The target was hemagglutinin from a Sphingobacteriaceae bacterium.

Target sequence: MKKVFLPLLLLSGFVAKAQNTSKSYIDKYKDAAISIMHDYGIPASVTLAIAMHESGSGNSKLARQNNNQFGMKGRHSYKTYDSVLESFEDFARIISKRNLSDKFDSFDYKGWAKGIQRGGYASSGKWSSQVLSLIKKFSLNDLDEKPDDSQ

Starting nanobody, numbered sequentially along the chain: EVQLQASGGGLVQAGGSLRLSCAASGRTDDIRRMAWFRQAPGKEREFVTAINVASGRTSYTDSVKGRFTISRDNAKNTVYLEMNSLKPEDTAVYYCATQEKFVPGRYFLESEFDYWGQGTQVTVSS

Here is the predicted structure of the unmutated complex.
């Protein structure tokens, strides 16, 4: 017997609740990512792709139980947030301390992904290429600001 | 609770400049964004500019880009609005406001701001 009590559309399951698709996750959180881009200079594509990568598009245990979409750790354990949106803003606040916006425009998603990885966000060199692959797969860079539109 | 005191308004000729200030007091630790709105006679209050407290990033409505500059003094919890190349259509009461909540996609809407100053009159003569 499957461990999912709901009809499984395309996903094998032990989850009793409906699972997120990558498309449904993007639709749900693209406005948060766009607001972060305006507020912090981080490309919306990068924020979404990292959230999708770290949370399995919101389906991971950490994402469901702790609202933690980015794998953010406190001193001894993963952080817990009151909402998914608060985890998005905490990610942006922490990344903004690295001053990457001085080096990269909000449309330079390749520079940002590599800069975030080099700043110690992840230990694996494959991490940034996996993030960039998600941006390409879902055309997430269409959400990013163009440099000449800020005139 | 937060209290906001706006000042610096006045009468100025077209092409002139003014500097507005807005000092925040009270429980200011949770302020995420500080903004200026304006209300011209007979019109609805409209967003002018904002600054994100954590990042320092700014945003502007199109009609003021290149002419207005928002800045913040972190030590004083005070924001400033430098207004240059003023036009008669800039005539309005200018209000400062603060936002404590992260509000995706709607950060510029006046309904999403928690605390408001009394406003300061800016009048630009033609």
């Amino acid at each position: 017997m499957k461990k999912v009590f709901l009809p499984l559309l395309l996903l094998s399951g032990f989850v009793a609740k409906a699972q997120n698709t990558s498309k449904s996750y993007i639709d749900k959180y693209k406005d948060a990512a766009i607001s972060i881009m305006h507020d912090y200079g981080i490309p919306a594509s990068v924020t979404l792709a990292i959230a999708m990568h770290e949370s399995g598009s919101g389906n991971s245990k950490l994402a469901r139980q702790n609202n933690n979409q980015f794998g953010m750790k406190g001193r001894h354990s993963y952080k817990t947030y009151d909402s998914v949106l608060e985890s998005f803003e905490d990610f942006a606040r922490i990344i903004s301390k690295r001053n990457l916006s001085d080096k990269f425009d909000s449309f330079d998603y390749k520079g940002w992904a590599k800069g975030i990885q080099r700043g110690g966000y992840a230990s694996s060199g494959k991490w940034s290429s996996q993030v960039l692959s998600l941006i390409k797969k879902f055309s997430l860079n269409d959400l990013d600001e163009k440099p000449d539109d800020s005139q | 609770e937060v209290q906001l005191q706006a000042s610096g308004g006045g009468l100025v000729q077209a092409g002139g400049s003014l500097r507005l200030s807005c000092a925040a007091s009270g429980r200011t630790d949770d302020i995420r964004r500080m903004a200026w709105f304006r209300q011209a006679p007979g019109k609805e209050r409209e967003f002018v500019t904002a600054i994100n407290v954590a990042s320092g990033r700014t945003s502007y409505t199109d009609s003021v880009k290149g002419r207005f500059t928002i800045s913040r003094d972190n030590a004083k919890n005070t924001v400033y609005l430098e207004m240059n190349s003023l036009k008669p259509e800039d005539t309005a009461v200018y209000y400062c406001a603060t936002q404590e909540k992260f509000v995706p996609g709607r950060y510029f809407l006046e309904s999403e701001f928690d605390y408001w100053g009394q406003g300061t009159q800016v009048t630009v003569s033609s």

Every structure described here, and every gain, loss or lack of effect, was estimated by computation rather than measured.

## Step 1: Arg33 and Gly105

The double mutation p.Arg33Val/p.Gly105Asp was predicted to be very harmful. In the starting design, which served as the parent sequence, Arg33 of CDR1 formed a salt bridge with target Asp39, and the backbone of Gly105 in CDR3 hydrogen-bonded to target Ser35. The variant could not be placed reliably on the target. Valine cannot form that salt bridge, and aspartate brought negative charge toward an already acidic surface, so either change could have been responsible.

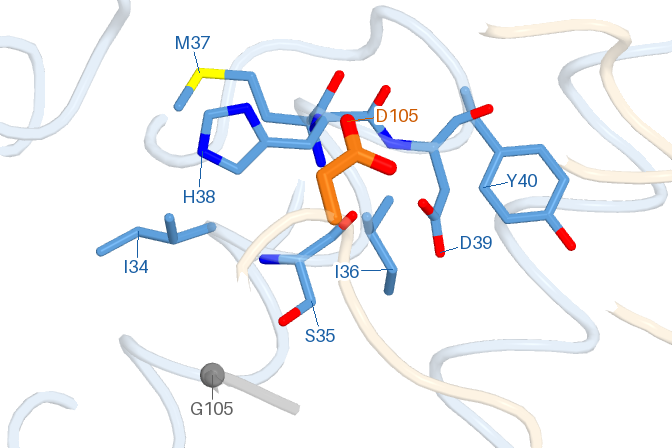
The p.Gly105Asp mutation laid onto the parent's pose near target Ser35, His38 and Asp39, with the old residue gray, the new one orange and the target blue. In every panel, a dashed line is a polar contact in that particular model; the text follows the consensus of the predictions, so the two can differ.

## Step 2: Gly105

On its own, p.Gly105Ser was predicted to be harmless. Serine kept the hydrogen bond to target Ser35, which came from the backbone and evidently tolerated a small side chain. Binder Asn52 gained contact with target Tyr40, and binder Arg106 with target Ile34, but without a clear benefit. The parent sequence was retained.

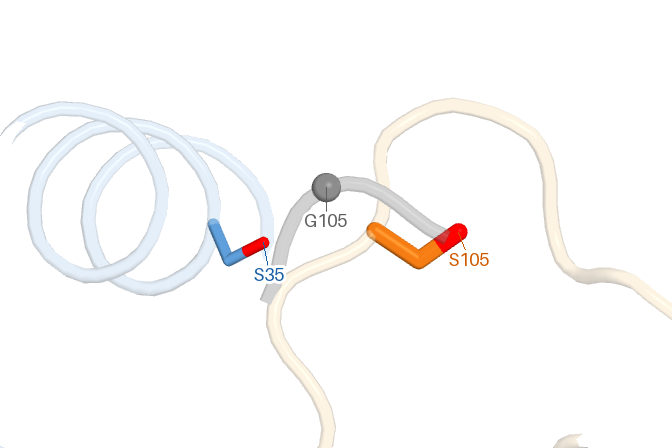
The p.Gly105Ser mutation beside target Ser35.

## Step 3: Ala54 and Ser55

The p.Ala54Glu/p.Ser55Trp variant was a poorer predicted binder. In the parent's CDR2, Ala54 only grazed target Tyr40 and Arg93, while Ser55 lay against Tyr40 and hydrogen-bonded to the backbone of target Asp39. No dependable binding position emerged for the variant. Tryptophan lacks serine's hydroxyl and may have been too bulky here, although the glutamate could also have contributed.

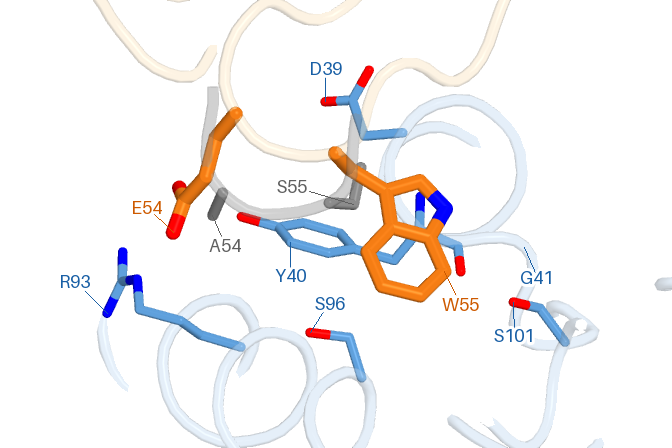
The p.Ala54Glu/p.Ser55Trp mutations near target Asp39, Tyr40 and Arg93.

## Step 4: Arg32

Next came p.Arg32Gly, which was predicted to be harmful. Binder Arg32, in CDR1, had rested against target Glu89 and formed a salt bridge with it. With glycine, the modelled complex became uncertain. Removing the side chain took away both packing and charge pairing, and may also have loosened the loop.

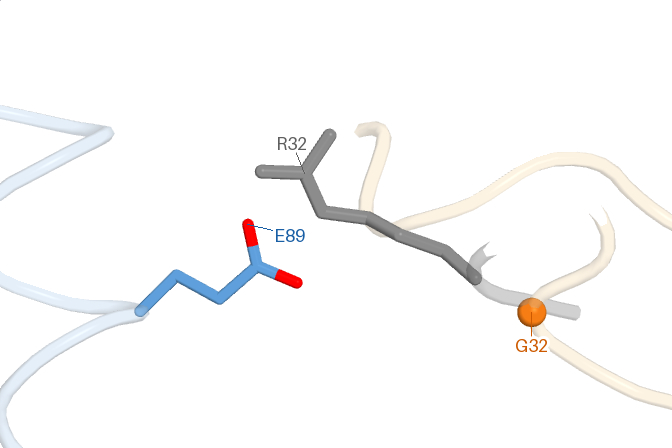
The p.Arg32Gly mutation with target Glu89.

## Step 5: Arg32, Arg57 and Phe102

Combining p.Arg32Asn/p.Arg57Thr/p.Phe102His gave a poorer predicted binder. Besides the Arg32 salt bridge, this disturbed Arg57 of CDR2, which had hydrogen-bonded to the backbone of target His38 and lain along Asp39, Tyr40 and Gly41. Phe102 of CDR3 had covered a largely nonpolar patch formed by target Ala32, Ser35, Ile36, Leu85 and Glu89. The variant had no reliable placement. Shorter, uncharged side chains and a more polar ring were all plausible causes.

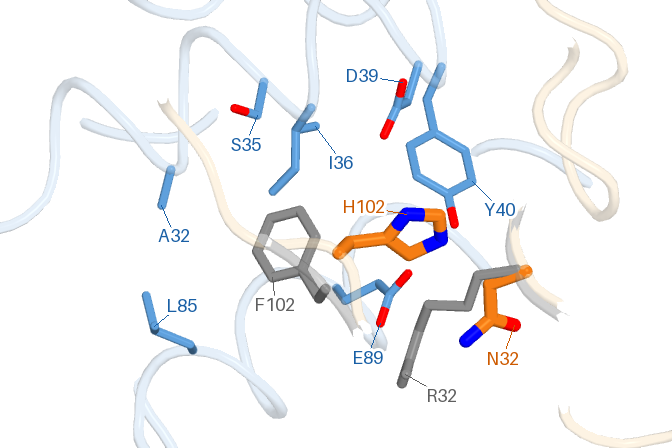
The p.Arg32Asn and p.Phe102His mutations laid onto the parent's pose near target Ile36, Asp39, Leu85 and Glu89.

## Step 6: Arg32 and Glu112

With p.Arg32Tyr/p.Glu112Gln, the nanobody was a much better predicted binder. Tyr32 gave up the salt bridge but still packed against target Glu89, and it also reached Asp39 and Tyr40, hydrogen-bonding to Asp39. Binder Ala54 settled against Tyr40 as well. A broad ring with a hydroxyl seemed well suited to this mix of aromatic and acidic neighbours.

Position 112, in CDR3, made no lasting contact before or after. The contacts therefore pointed to tyrosine, but removing a negative charge might also have helped against an acidic site, and the mutations were not tested separately. This variant became the parent sequence.

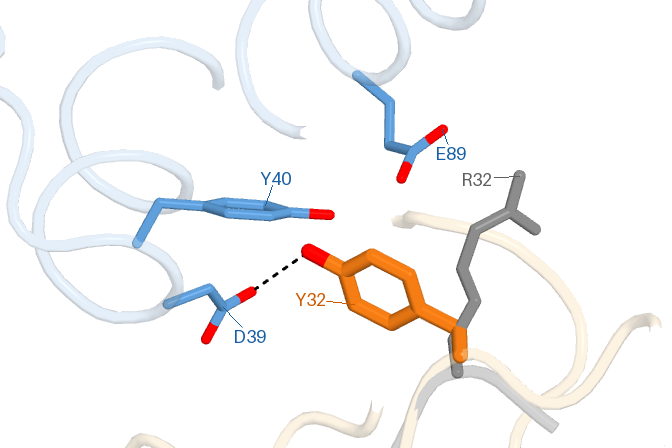
The p.Arg32Tyr mutation among target Asp39, Tyr40 and Glu89.

## Step 7: Arg57 and Phe102

The pair p.Arg57Thr/p.Phe102Leu was predicted to be strongly harmful. The nanobody shifted on the target, and binder Ala54 lost contact with target Tyr40. Thr57 touched only target Asp39, bonding to its backbone, where arginine had stretched from His38 to Gly41. Leu102 kept target Ile36 and Glu89 and added a backbone hydrogen bond to Glu89, but lost Ala32 and Ser35. Both replacements covered less surface, so this step alone could not assign the blame.

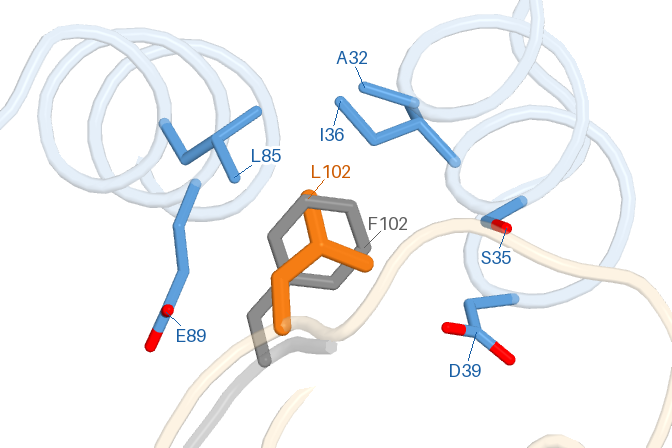
The p.Phe102Leu mutation near target Ala32, Ser35, Ile36 and Glu89.

## Step 8: Arg33, Arg57 and Pro104

A much poorer predicted binder resulted from p.Arg33Ala/p.Arg57Ser/p.Pro104Met. The parent had used Arg33 to pair with target Asp39, Arg57 to bond to the His38 backbone, and Pro104 of CDR3 to pack against target Asp31, Ala32 and Leu85. The variant found no convincing position. Losing the arginines probably weakened charge complementarity, and replacing the rigid proline may have reshaped CDR3.

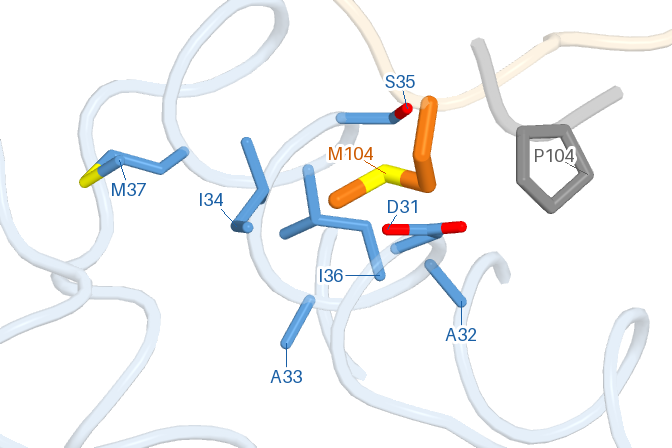
The p.Pro104Met mutation laid onto the parent's pose beside target Asp31, Ala32 and Ser35.

## Step 9: Arg33 and Ser59

The mutations p.Arg33Asn/p.Ser59Thr were together predicted to be very harmful. Shorter and uncharged, Asn33 made only glancing contact with target Asp39 in place of the salt bridge. In CDR2, Ser59 had hydrogen-bonded to target His38, which Thr59 merely brushed. Every replacement of Arg33 had now accompanied a large predicted loss, suggesting that its charge and reach mattered, though it was never mutated alone.

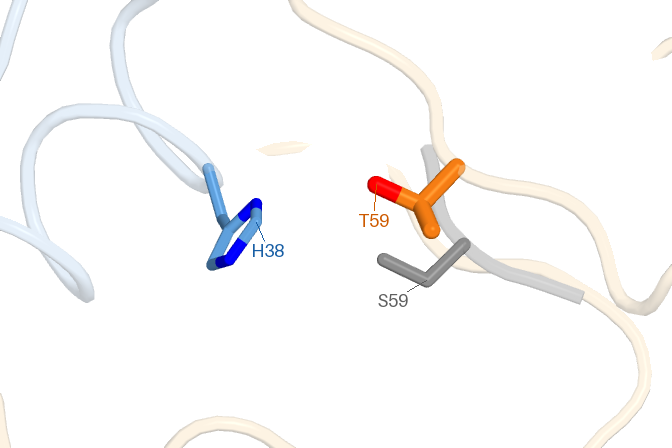
The p.Ser59Thr mutation beside target His38.

## Step 10: Tyr107

The single mutation p.Tyr107Lys was predicted to be harmless. Neither residue at this CDR3 position made a persistent contact with the target, which probably explained why so different a side chain was tolerated. Binder Ala54 lost its packing on target Tyr40 at no evident cost. The parent sequence stayed unchanged.

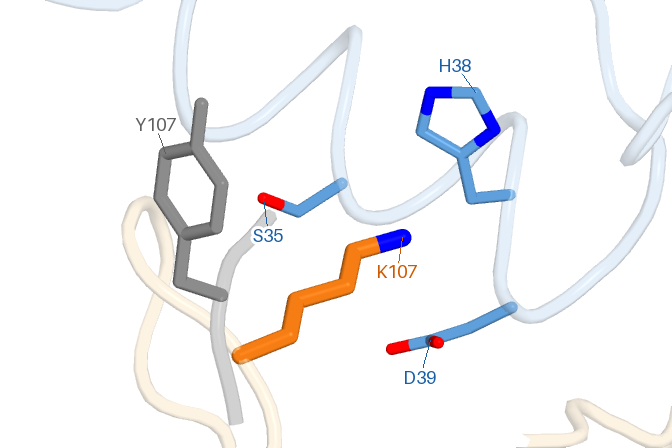
The p.Tyr107Lys mutation with target Ser35, His38 and Asp39.

## Step 11: Val53, Phe102 and Tyr107

The triple variant p.Val53Trp/p.Phe102Leu/p.Tyr107Lys was a better predicted binder. Positions 53, in CDR2, and 107 had no steady target contacts before or after. As in step 7, Leu102 gave up target Ala32 and Ser35, packed on Ile36 and Glu89, and made a backbone hydrogen bond to Glu89. This time binder Lys101 also formed a salt bridge with target Glu86, and binder Arg106 packed against target His38.

CDR3 may have seated itself more favorably, but no single mutation could be credited. Leucine's acceptability here suggested that losing Arg57 had been the main problem in step 7. All three mutations entered the parent sequence.

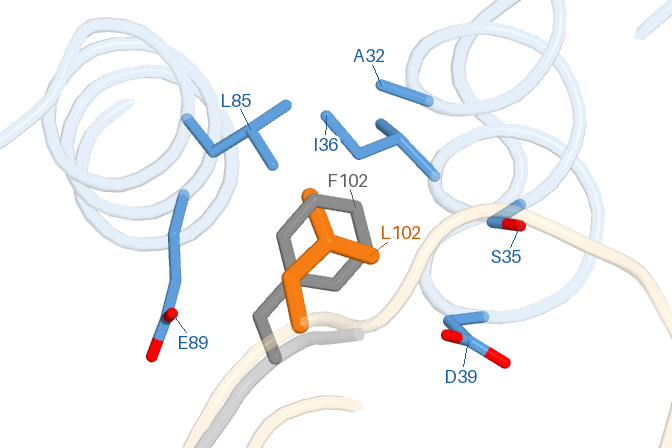
The p.Phe102Leu mutation near target Ile36, Leu85 and Glu89.

## Step 12: Asn52 and Glu100

Introducing p.Asn52Tyr/p.Glu100Tyr was predicted to be severely harmful. Asn52 of CDR2 had packed against target Asp39, while Glu100 of CDR3 had scarcely reached target Glu89. The variant's placement was too uncertain to yield contacts. A large ring may have crowded the closely surrounded Asp39, but a disturbance of CDR3 by Tyr100 was also possible.

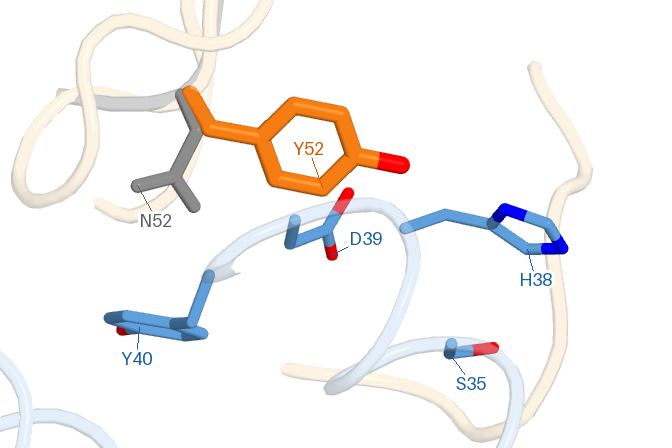
The p.Asn52Tyr mutation laid onto the parent's pose near target His38, Asp39 and Tyr40.

## Step 13: Tyr32 and Asn52

The p.Tyr32His/p.Asn52His variant was a far poorer predicted binder. His32 lost tyrosine's hydrogen bond to target Asp39 and its packing on Asp39 and Tyr40, keeping only a faint touch on Glu89. His52 retained Asp39 and added Tyr40, while binder Arg57 lost target Gly41. The smaller ring's failure to span the site at position 32 was the likeliest explanation, although His52 could not be cleared.

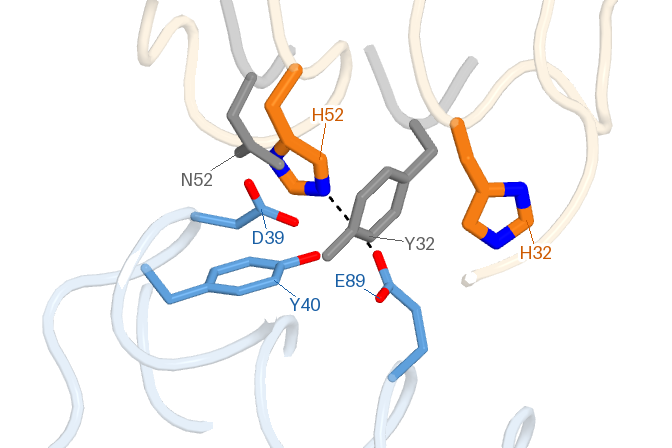
The p.Tyr32His/p.Asn52His mutations near target Asp39, Tyr40 and Glu89.

## Step 14: Asn52

Made alone, p.Asn52Val was predicted to be helpful. Asparagine had packed only on target Asp39, whereas valine also reached Tyr40. Contact with Tyr40 was probably not the whole reason, since it had appeared without a net gain in steps 2 and 13. A compact, nonpolar side chain may have fitted the aromatic ring better and been easier to bury than an amide. Val52 was carried into the parent sequence.

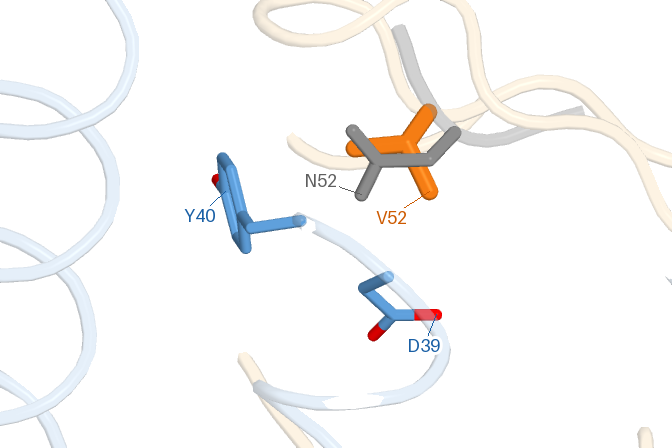
The p.Asn52Val mutation beside target Asp39 and Tyr40.

## Step 15: Tyr32 and Ser55

The combination p.Tyr32Asp/p.Ser55Ala was predicted to be highly harmful. Tyr32 had spanned target Asp39, Tyr40 and Glu89, and Ser55 had bonded to the Asp39 backbone while touching Tyr40. No trustworthy complex was obtained for the variant. Aspartate would have put a negative charge near two acidic target residues, and alanine lacked serine's hydroxyl, so both changes probably worked against it.

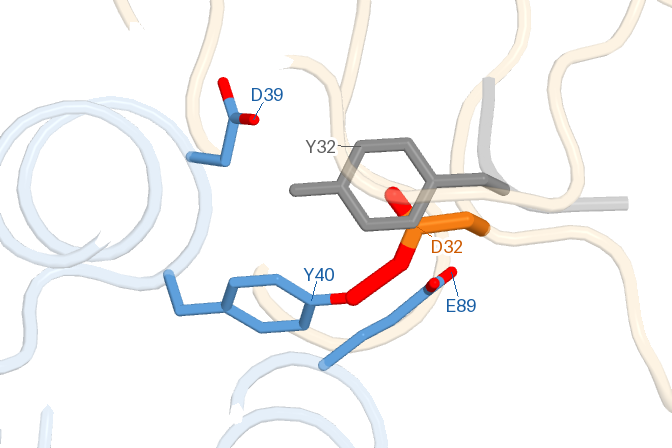
The p.Tyr32Asp mutation near target Asp39, Tyr40 and Glu89.

## Step 16: Tyr32 and Pro104

The variant carrying p.Tyr32Trp/p.Pro104Glu was a much poorer predicted binder. Trp32 still hydrogen-bonded to target Asp39 and packed on Tyr40 and Glu89, trading its packing on Asp39 for Arg93. Glu104 kept proline's contacts with target Asp31 and Ala32, but lost Leu85 and placed its negative charge close to that of Asp31. Binder Leu102 gained target Ala32, which did not compensate. Charge repulsion and the loss of proline seemed the likelier causes, leaving tryptophan's own effect unresolved.

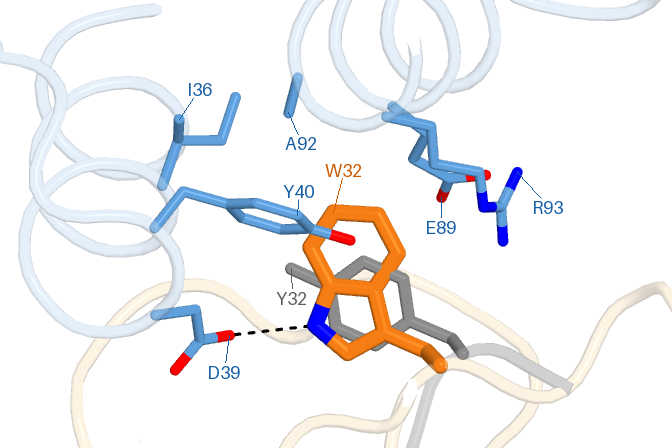
The p.Tyr32Trp mutation among target Asp39, Tyr40, Glu89 and Arg93.

## The resulting design

The best design was that of step 14, carrying p.Arg32Tyr/p.Asn52Val/p.Val53Trp/p.Phe102Leu/p.Tyr107Lys/p.Glu112Gln. It was a far better predicted binder than the starting nanobody, and its interface was modelled with confidence.

Final sequence: EVQLQASGGGLVQAGGSLRLSCAASGRTDDIYRMAWFRQAPGKEREFVTAIVWASGRTSYTDSVKGRFTISRDNAKNTVYLEMNSLKPEDTAVYYCATQEKLVPGRKFLESQFDYWGQGTQVTVSS

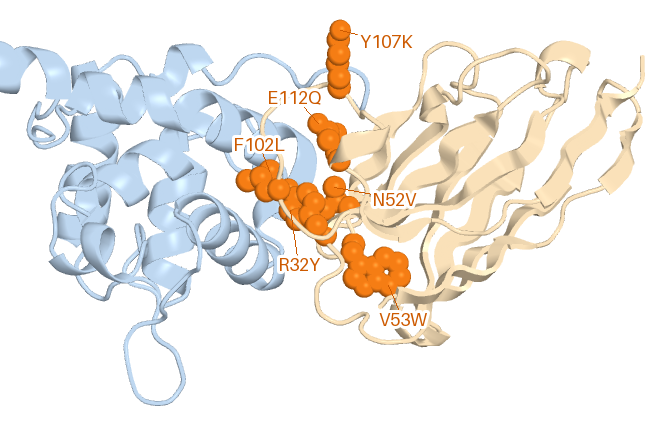
The whole final complex, with the target pale blue, the binder pale orange and the side chains that differ from the start shown as orange spheres.

## What the predictions favored

The predictions favored a binder that closely surrounded target Asp39 and Tyr40. This called for a large, hydrogen-bonding aromatic at binder position 32, with tyrosine the best supported, and a compact nonpolar residue such as valine at 52. The best designs also kept Arg33 for the salt bridge to Asp39, a small hydroxyl side chain at 55 for the Asp39 backbone, and the long Arg57 for the His38 backbone.

In CDR3, the favored arrangement had a hydrophobic residue, leucine or phenylalanine, at 102 against target Ile36, and proline at 104 against target Ala32 and Leu85. Glycine or serine at 105 preserved the backbone bond to target Ser35, while Lys101 paired with target Glu86 and Arg106 rested on His38. Binder positions 53, 107 and 112 accepted changes without making steady contacts.

The predictions disfavored acidic residues at binder positions 32, 54, 104 and 105, near a surface bearing Asp31, Asp39 and Glu89. They also disfavored small residues at 32, shortening Arg33 or Arg57, and rings at 52 or 55. Most of these warnings came from combined mutations, so they applied more firmly to the combinations than to any single residue.